# Side-chain replacements in a minibinder for an Amycolatopsis DUF3558 protein

The target was a DUF3558 domain-containing protein from Amycolatopsis.

Target sequence: MAAADVLKSMDACTVLNQLLAGQGFDQGERKTTRNECVATKLDYGGLGIALDPVQNLAELQAQLPGTTGLQISGRKALMGQPSGPGSCEVGLEVDEHARAVVIASISRSDLRDQVCTAAQELATKLEPVLPRG

Starting binder sequence: MKKIRLDVELEVDKKKKEAVLRVKDKKTKEVLIKEKFDEKDENFKKIYKEMGKHSILLDDYKNKIYTFVFEVEVEVD

Folding the sequences together gives this model.
Amino acid sequence: MAAADVLKSMDACTVLNQLLAGQGFDQGERKTTRNECVATKLDYGGLGIALDPVQNLAELQAQLPGTTGLQISGRKALMGQPSGPGSCEVGLEVDEHARAVVIASISRSDLRDQVCTAAQELATKLEPVLPRG
Amino acid sequence: MKKIRLDVELEVDKKKKEAVLRVKDKKTKEVLIKEKFDEKDENFKKIYKEMGKHSILLDDYKNKIYTFVFEVEVEVD
């Protein structure tokens, strides 16, 4: 089964709820028609994941200029703050036509420095459940 | 008086340059307020700026959906 097909079979909210279990977030919700999910926590902000079986990291970098490369547990990734300092995105390579994206947003001004760390921490938890291309 | 949590969503259609604000009860998911704006609306500009500070942005390739949760006190019937 191709990696993109495995992503289609995964439910973003099921995955997100598992990764955030016990951390005080409300249950994840779908807000779009894509396989993506967002969970919010009062007085903090929110975390989300998108499991994208049709777009790759090169397309993400073109869509979000200013992202920088890194590795998450050996997997190729991009990180950036395209919506400003209160949010952070980490894109994870799945294969040449697929990616996963982690999104963090922290609304508390005293915690905003931590937003990219929060995105990277969630990406680290997500990485081992992603298919290998 | 009781406290309820509200989920505020702003869905922006980038092609039509229009937006829909939805205020939903977080628990029941009932839409309590729905309002449409176009990009020329002064209230939209204020809402868009404020949502961008606090919200998670989803699906920014066609539509952008900004969302956050807050709590209010309301009188009960």

All structures and effects described here were predicted by computation, and none was measured in an experiment.

## 1. R5N/S55D

In silico, the affinity of the R5N/S55D variant fell far below that of the starting binder, which remained the working design. Binder R5, on the first strand, had formed a salt bridge with target D26 and touched target L42. Binder S55, on the fourth strand, had made a backbone hydrogen bond to target S105. The variant could not be placed reliably on the target. Either the lost positive charge or the new carboxylate may have been responsible.

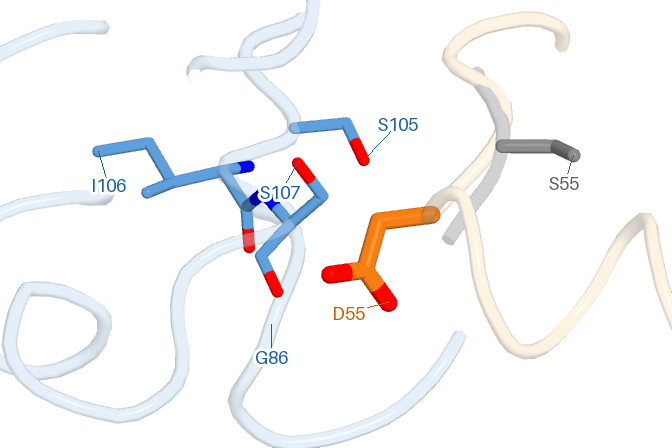
S55D beside target S105, I106 and S107, with the old side chain in gray, the new one in orange and target residues in blue. These views use one predicted model apiece and draw its polar contacts as dashes; the text counts only contacts that most of the models share.

## 2. H54Y/E71I

The predicted consequence of H54Y/E71I for complex formation was a loss, and neither replacement was kept. Binder H54 had only grazed the target, whereas tyrosine lay against target R112 and made a backbone hydrogen bond to target S105. On the fifth strand, isoleucine at position 71 touched target T40 instead of L42. These contacts did not explain the decline.

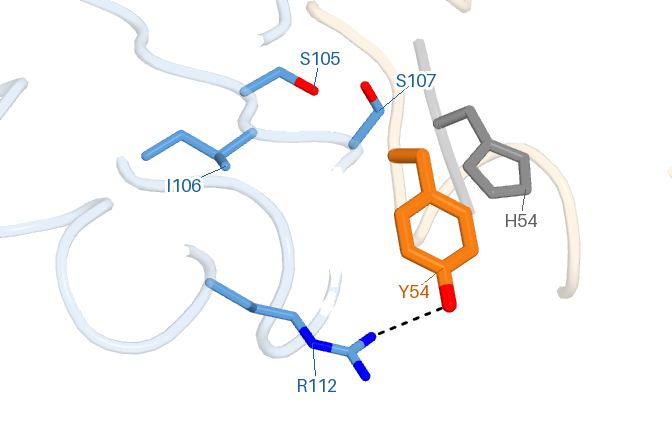
H54Y with target S105, S107 and R112.

## 3. R5Q/S55D

Against the working design, R5Q/S55D was modelled as much weaker and was set aside. No dependable binding geometry emerged. Glutamine is longer than asparagine but also neutral, so it could not replace the salt bridge from binder R5 to target D26. Because both variants at position 5 also carried S55D, the effects of the two positions remained inseparable.

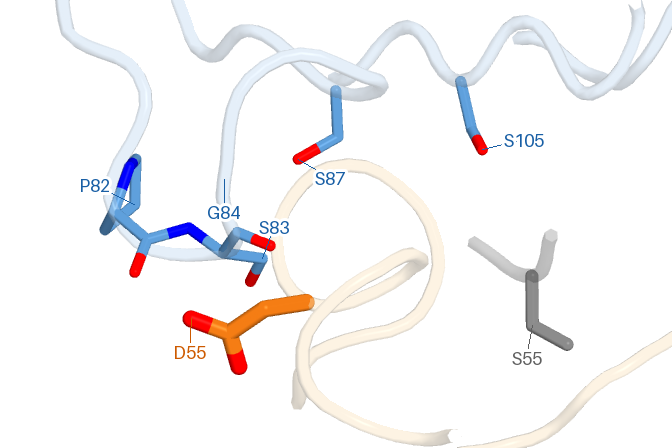
S55D, overlaid on the earlier design's pose, near target S83, S87 and S105.

## 4. D7K/H54L

D7K/H54L greatly weakened predicted binding and was not adopted. Binder D7 had formed a salt bridge with target K31 while lying near the like charge of target E29. Lysine would reverse both relationships, and the attraction to K31 may have mattered more. However, the complex was too uncertain to inspect, and leucine at the lightly engaged position 54 could also have contributed.

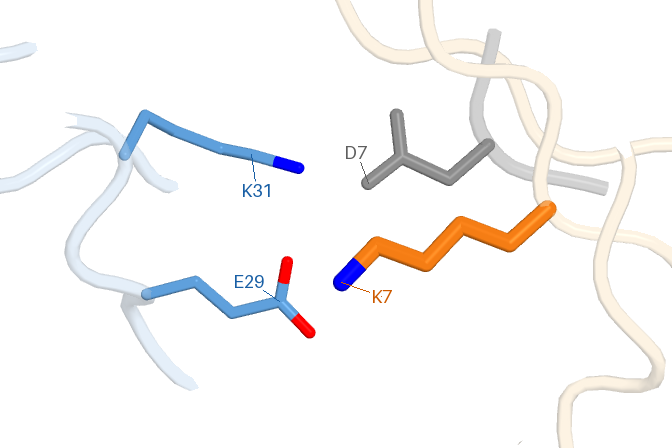
D7K, overlaid on the earlier design's pose, with target E29 and K31.

## 5. L58A/F70M

The L58A/F70M variant was predicted to bind far worse and was dropped. Binder L58, on the fourth strand, had rested against target K31, T32, E36 and V38, whereas binder F70 had only brushed target L42. Although the variant gave no trustworthy pose, L58A seemed the likelier cause, since a methyl group cannot cover the surface that leucine buries.

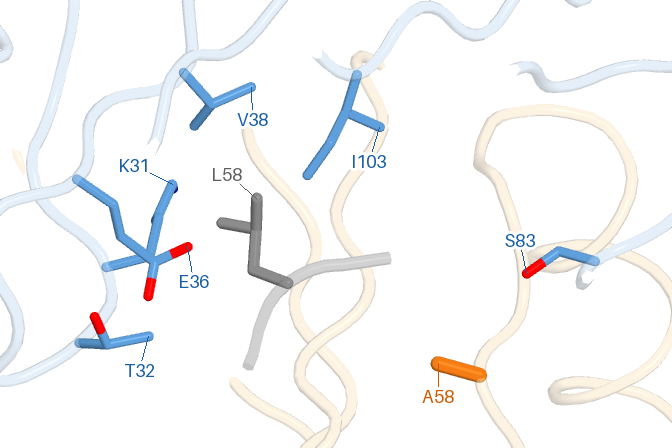
L58A, overlaid on the earlier design's pose, among target K31, T32, E36 and V38.

## 6. K29R/I56T

The net result of K29R/I56T was poorer predicted binding, so the working design stood. Binder K29, in a loop, had paired with target E29, and arginine preserved the charge for that interaction. Binder I56 had contacted target V38, G46, L47, I103 and S105. Threonine's hydroxyl may have suited this largely nonpolar patch poorly, although the variant's position on the target was unresolved.

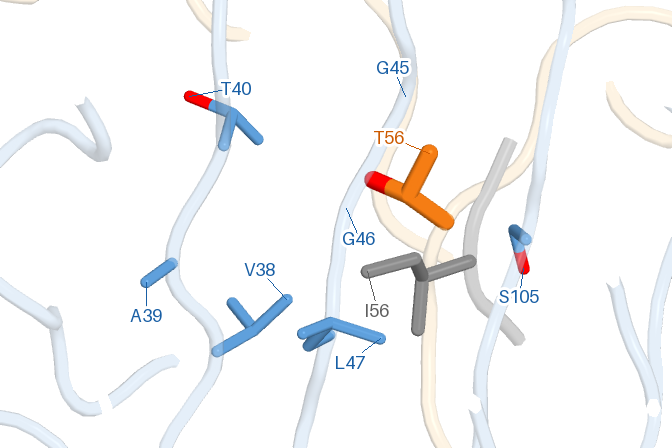
I56T with target V38, G46, L47 and S105.

## 7. F70E

The computed affinity of the F70E variant was on par with that of the working design, and the replacement was not retained. Both side chains made only marginal contact with target L42, which neighboring binder V69 now also touched. Tolerance of so different a residue suggested that position 70 contributed little to the interface.

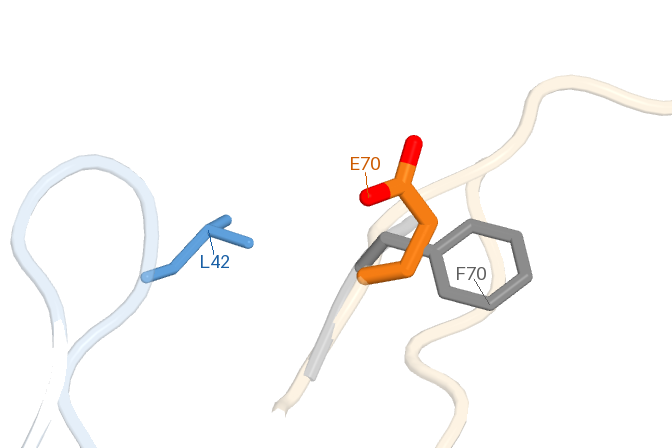
F70E near target L42.

## 8. K26S

For complex formation, K26S brought a large predicted loss and was rejected. From its loop, binder K26 had lain against target D26, formed a salt bridge with target E29 and hydrogen-bonded to target T40. With serine, no reliable complex was obtained. This lone replacement suggested that the acidic patch needed the lysine's reach, its positive charge or both.

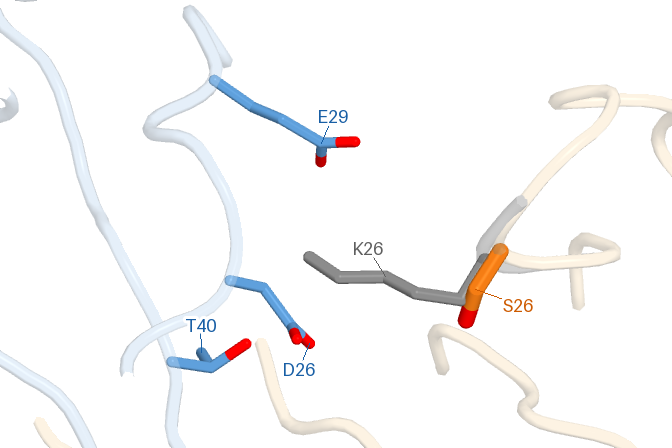
K26S, overlaid on the earlier design's pose, with target D26, E29 and T40.

## 9. D59I

Compared with the working design, D59I was predicted to be much stronger, and it became the new working design. Binder D59, on the fourth strand, had made little contact with target R34 and E36. Isoleucine rested against target P82, and its backbone hydrogen-bonded to target R34. A nonpolar, strand-favoring residue plausibly fitted here better than a carboxylate near target E36.

Other contacts shifted as well. Binder L58 reached target I103, and binder Y61 gained contact and a hydrogen bond with target E89. The binder's S55, I56 and E71 lost their respective links to target S105, L47 and L42.

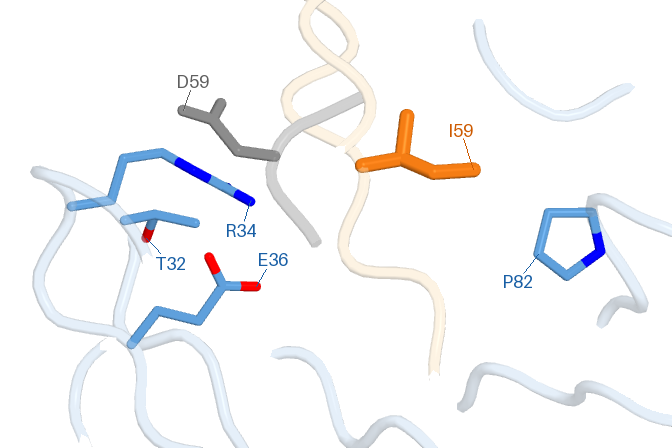
D59I with target R34, E36 and P82.

## 10. D60E/K62N

In the model, D60E/K62N sharply weakened binding, and the D59I design was kept. Binder D60 had lain against target R34 in a salt bridge, while K62, in the following loop, had touched target Q55. The variant had no well-defined pose. Glutamate preserved the charge, so its extra length or the shortening at position 62 may have upset the fit.

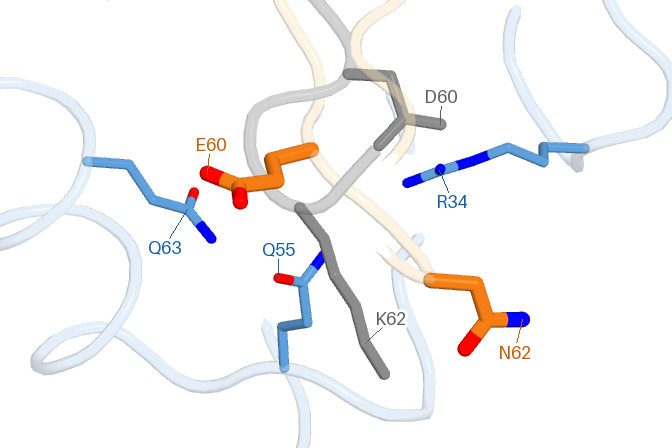
D60E and K62N with target R34, Q55 and Q63.

## 11. K53R/Y61L

The K53R/Y61L variant was discarded, as it was expected to bind far worse. Binder K53, in the helix, had scarcely reached target R112. Binder Y61 had contacted target L60, Q63 and E89 and hydrogen-bonded to E89. Leucine lacks both the broad ring and the hydroxyl, making Y61L the more plausible cause, though no credible complex was available to confirm this.

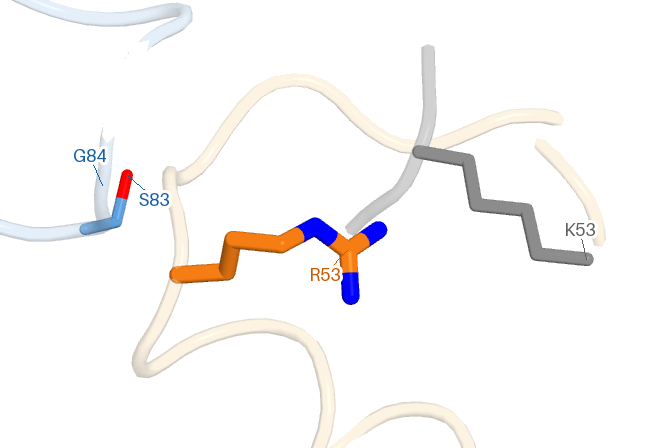
K53R, overlaid on the earlier design's pose, near target S83 and G84.

## 12. S55G/I56V

Overall, S55G/I56V improved predicted binding, and both replacements joined D59I in the working design. Binder position 55 only grazed target S105 before and after. Valine kept the isoleucine's contacts with target V38, G45, G46 and S105 but lost T40. Elsewhere, binder E9 settled against target K31 as binder L58 left it, and binder E71 and E73 reached target L42. Smaller side chains may have let the strand seat better, but neither replacement could be credited alone.

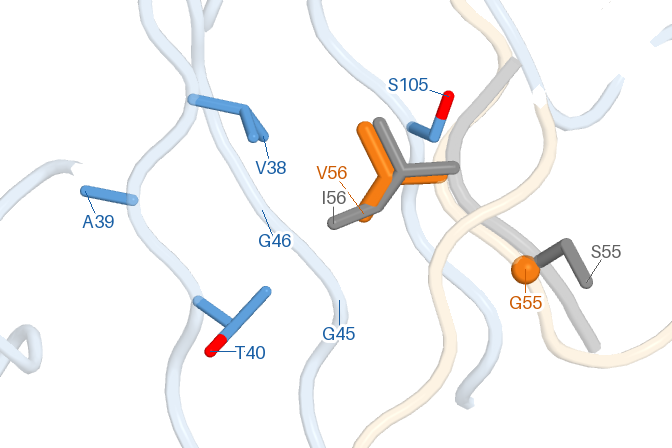
S55G and I56V with target V38, G45, G46 and S105.

## 13. D60Q/T67Q

In silico, the affinity of the D60Q/T67Q variant declined steeply, leaving the working design unchanged. Glutamine removed the charge that binder D60 had offered target R34 and enlarged binder T67, which had touched target T32. The binding mode was indeterminate. Both variants that lengthened residue 60 fared badly, consistent with a preference for aspartate, but each carried a second replacement.

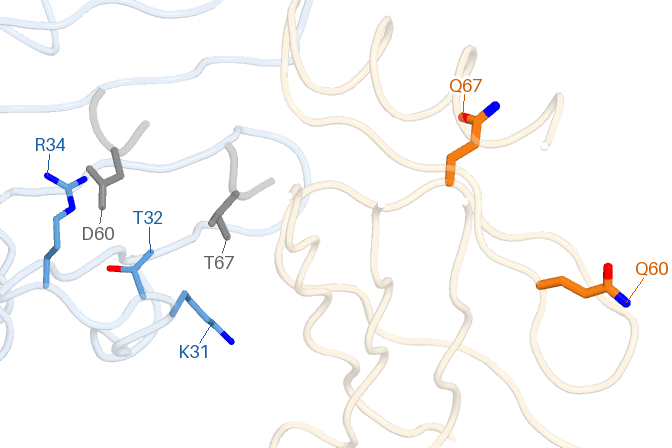
D60Q and T67Q, overlaid on the earlier design's pose, with target K31, T32 and R34.

## 14. L57P/E71L

The predicted effect of L57P/E71L on complex formation was a gain, and both replacements were carried forward. Binder L57 had made a backbone hydrogen bond to target S105, whereas proline, which has no amide hydrogen, nestled against target S83, S87 and I103. Binder E71 had hydrogen-bonded to target T40 and touched L42, but lay near the like charge of target D26. Leucine contacted T40 and L42 without that repulsion.

Binder R5, G52 and H54 gained contacts with target L42, S83 and S107, respectively, while binder V56 lost target G45 and binder L58 lost target I103. Either replacement could have driven the gain, particularly as the similarly nonpolar E71I had belonged to a variant predicted to be weaker.

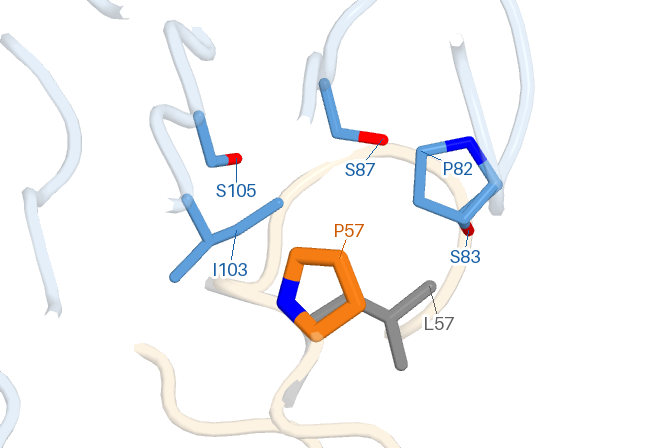
L57P with target S83, S87, I103 and S105.

## 15. V56I/L58P

Relative to the working design, V56I/L58P was computed to be far weaker and was not pursued. Binder V56 had contacted target V38, G46, I103 and S105, and binder L58 had covered target K31, T32, E36 and V38. The variant could not be positioned with confidence. Since isoleucine had been accommodated at position 56 earlier, suspicion fell on the second consecutive proline, which removed the leucine and may have distorted the strand.

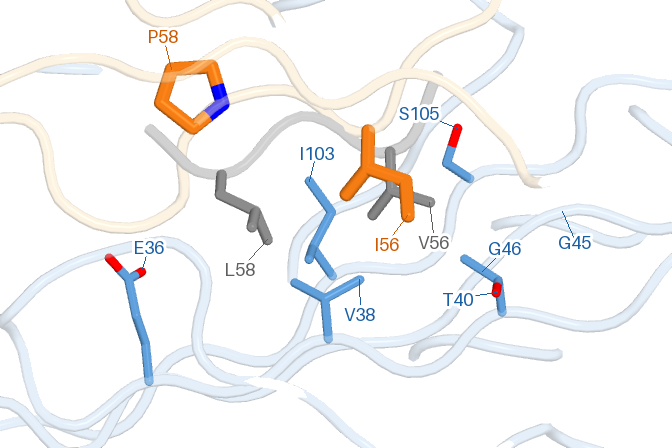
V56I and L58P with target E36, V38, G46 and I103.

## 16. K53E/V56M

K53E/V56M weakened predicted binding and was not kept. Binder K53 had no consistent target contact, and glutamate only skimmed target R112. Methionine retained the valine's partners and added target L47, while binder H54 lost target S107 and binder K24 moved away from the like charge of target K31. The longer side chain may have displaced the strand, but the contacts offered no clear explanation.

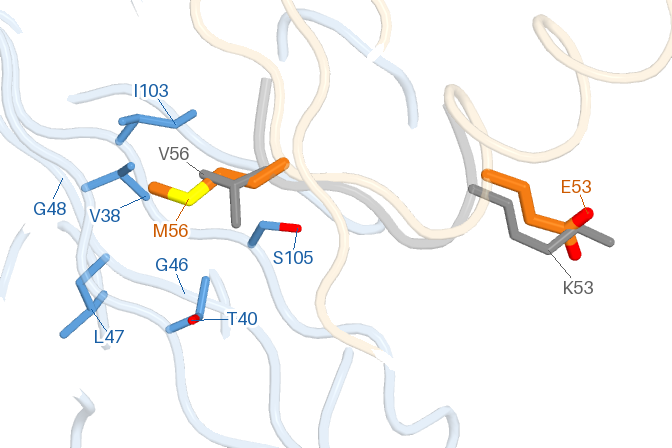
K53E and V56M, with target V38, G46, L47 and I103.

## Final design and target preferences

The best design was variant 14, which carried S55G/I56V/L57P/D59I/E71L. Its interface was modelled with confidence, and its predicted binding was far stronger than that of the starting binder.

Final binder sequence: MKKIRLDVELEVDKKKKEAVLRVKDKKTKEVLIKEKFDEKDENFKKIYKEMGKHGVPLIDYKNKIYTFVFLVEVEVD

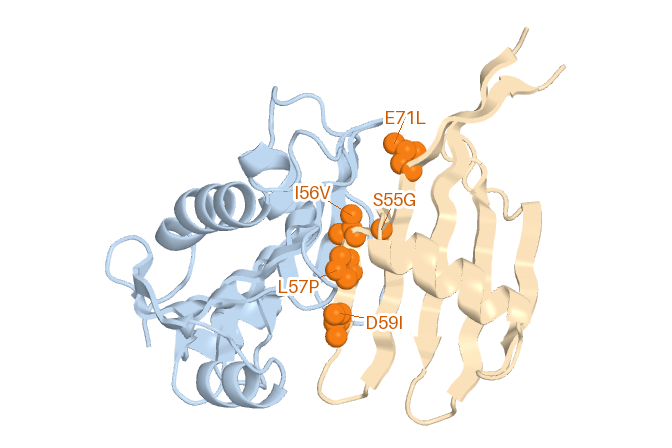
The final complex, with the target in pale blue, the binder in pale orange and side chains that differ from the start as orange spheres.

The predictions favored a compact, largely nonpolar fourth strand on the binder. V56 and L58 flanked target V38, P57 met target I103, and I59 rested on target P82, with backbone hydrogen bonds from G55 to target S105 and from I59 to target R34. Beyond this core, the favored binder residues were D60 against target R34, Y61 hydrogen-bonded to target E89, and L71 on target T40 and L42.

The models also favored complementary charges: binder R5, K26 and K29 facing target D26 and E29, and binder D7 and E9 facing target K31. Single replacements gave the clearest evidence, supporting isoleucine over aspartate at binder position 59 and lysine over serine at 26, with little preference at 70. Paired replacements argued more tentatively against removing the charge at binder position 5 or reversing it at 7, and against aspartate at 55, threonine or methionine at 56, alanine or proline at 58, longer side chains at 60 and loss of the tyrosine at 61.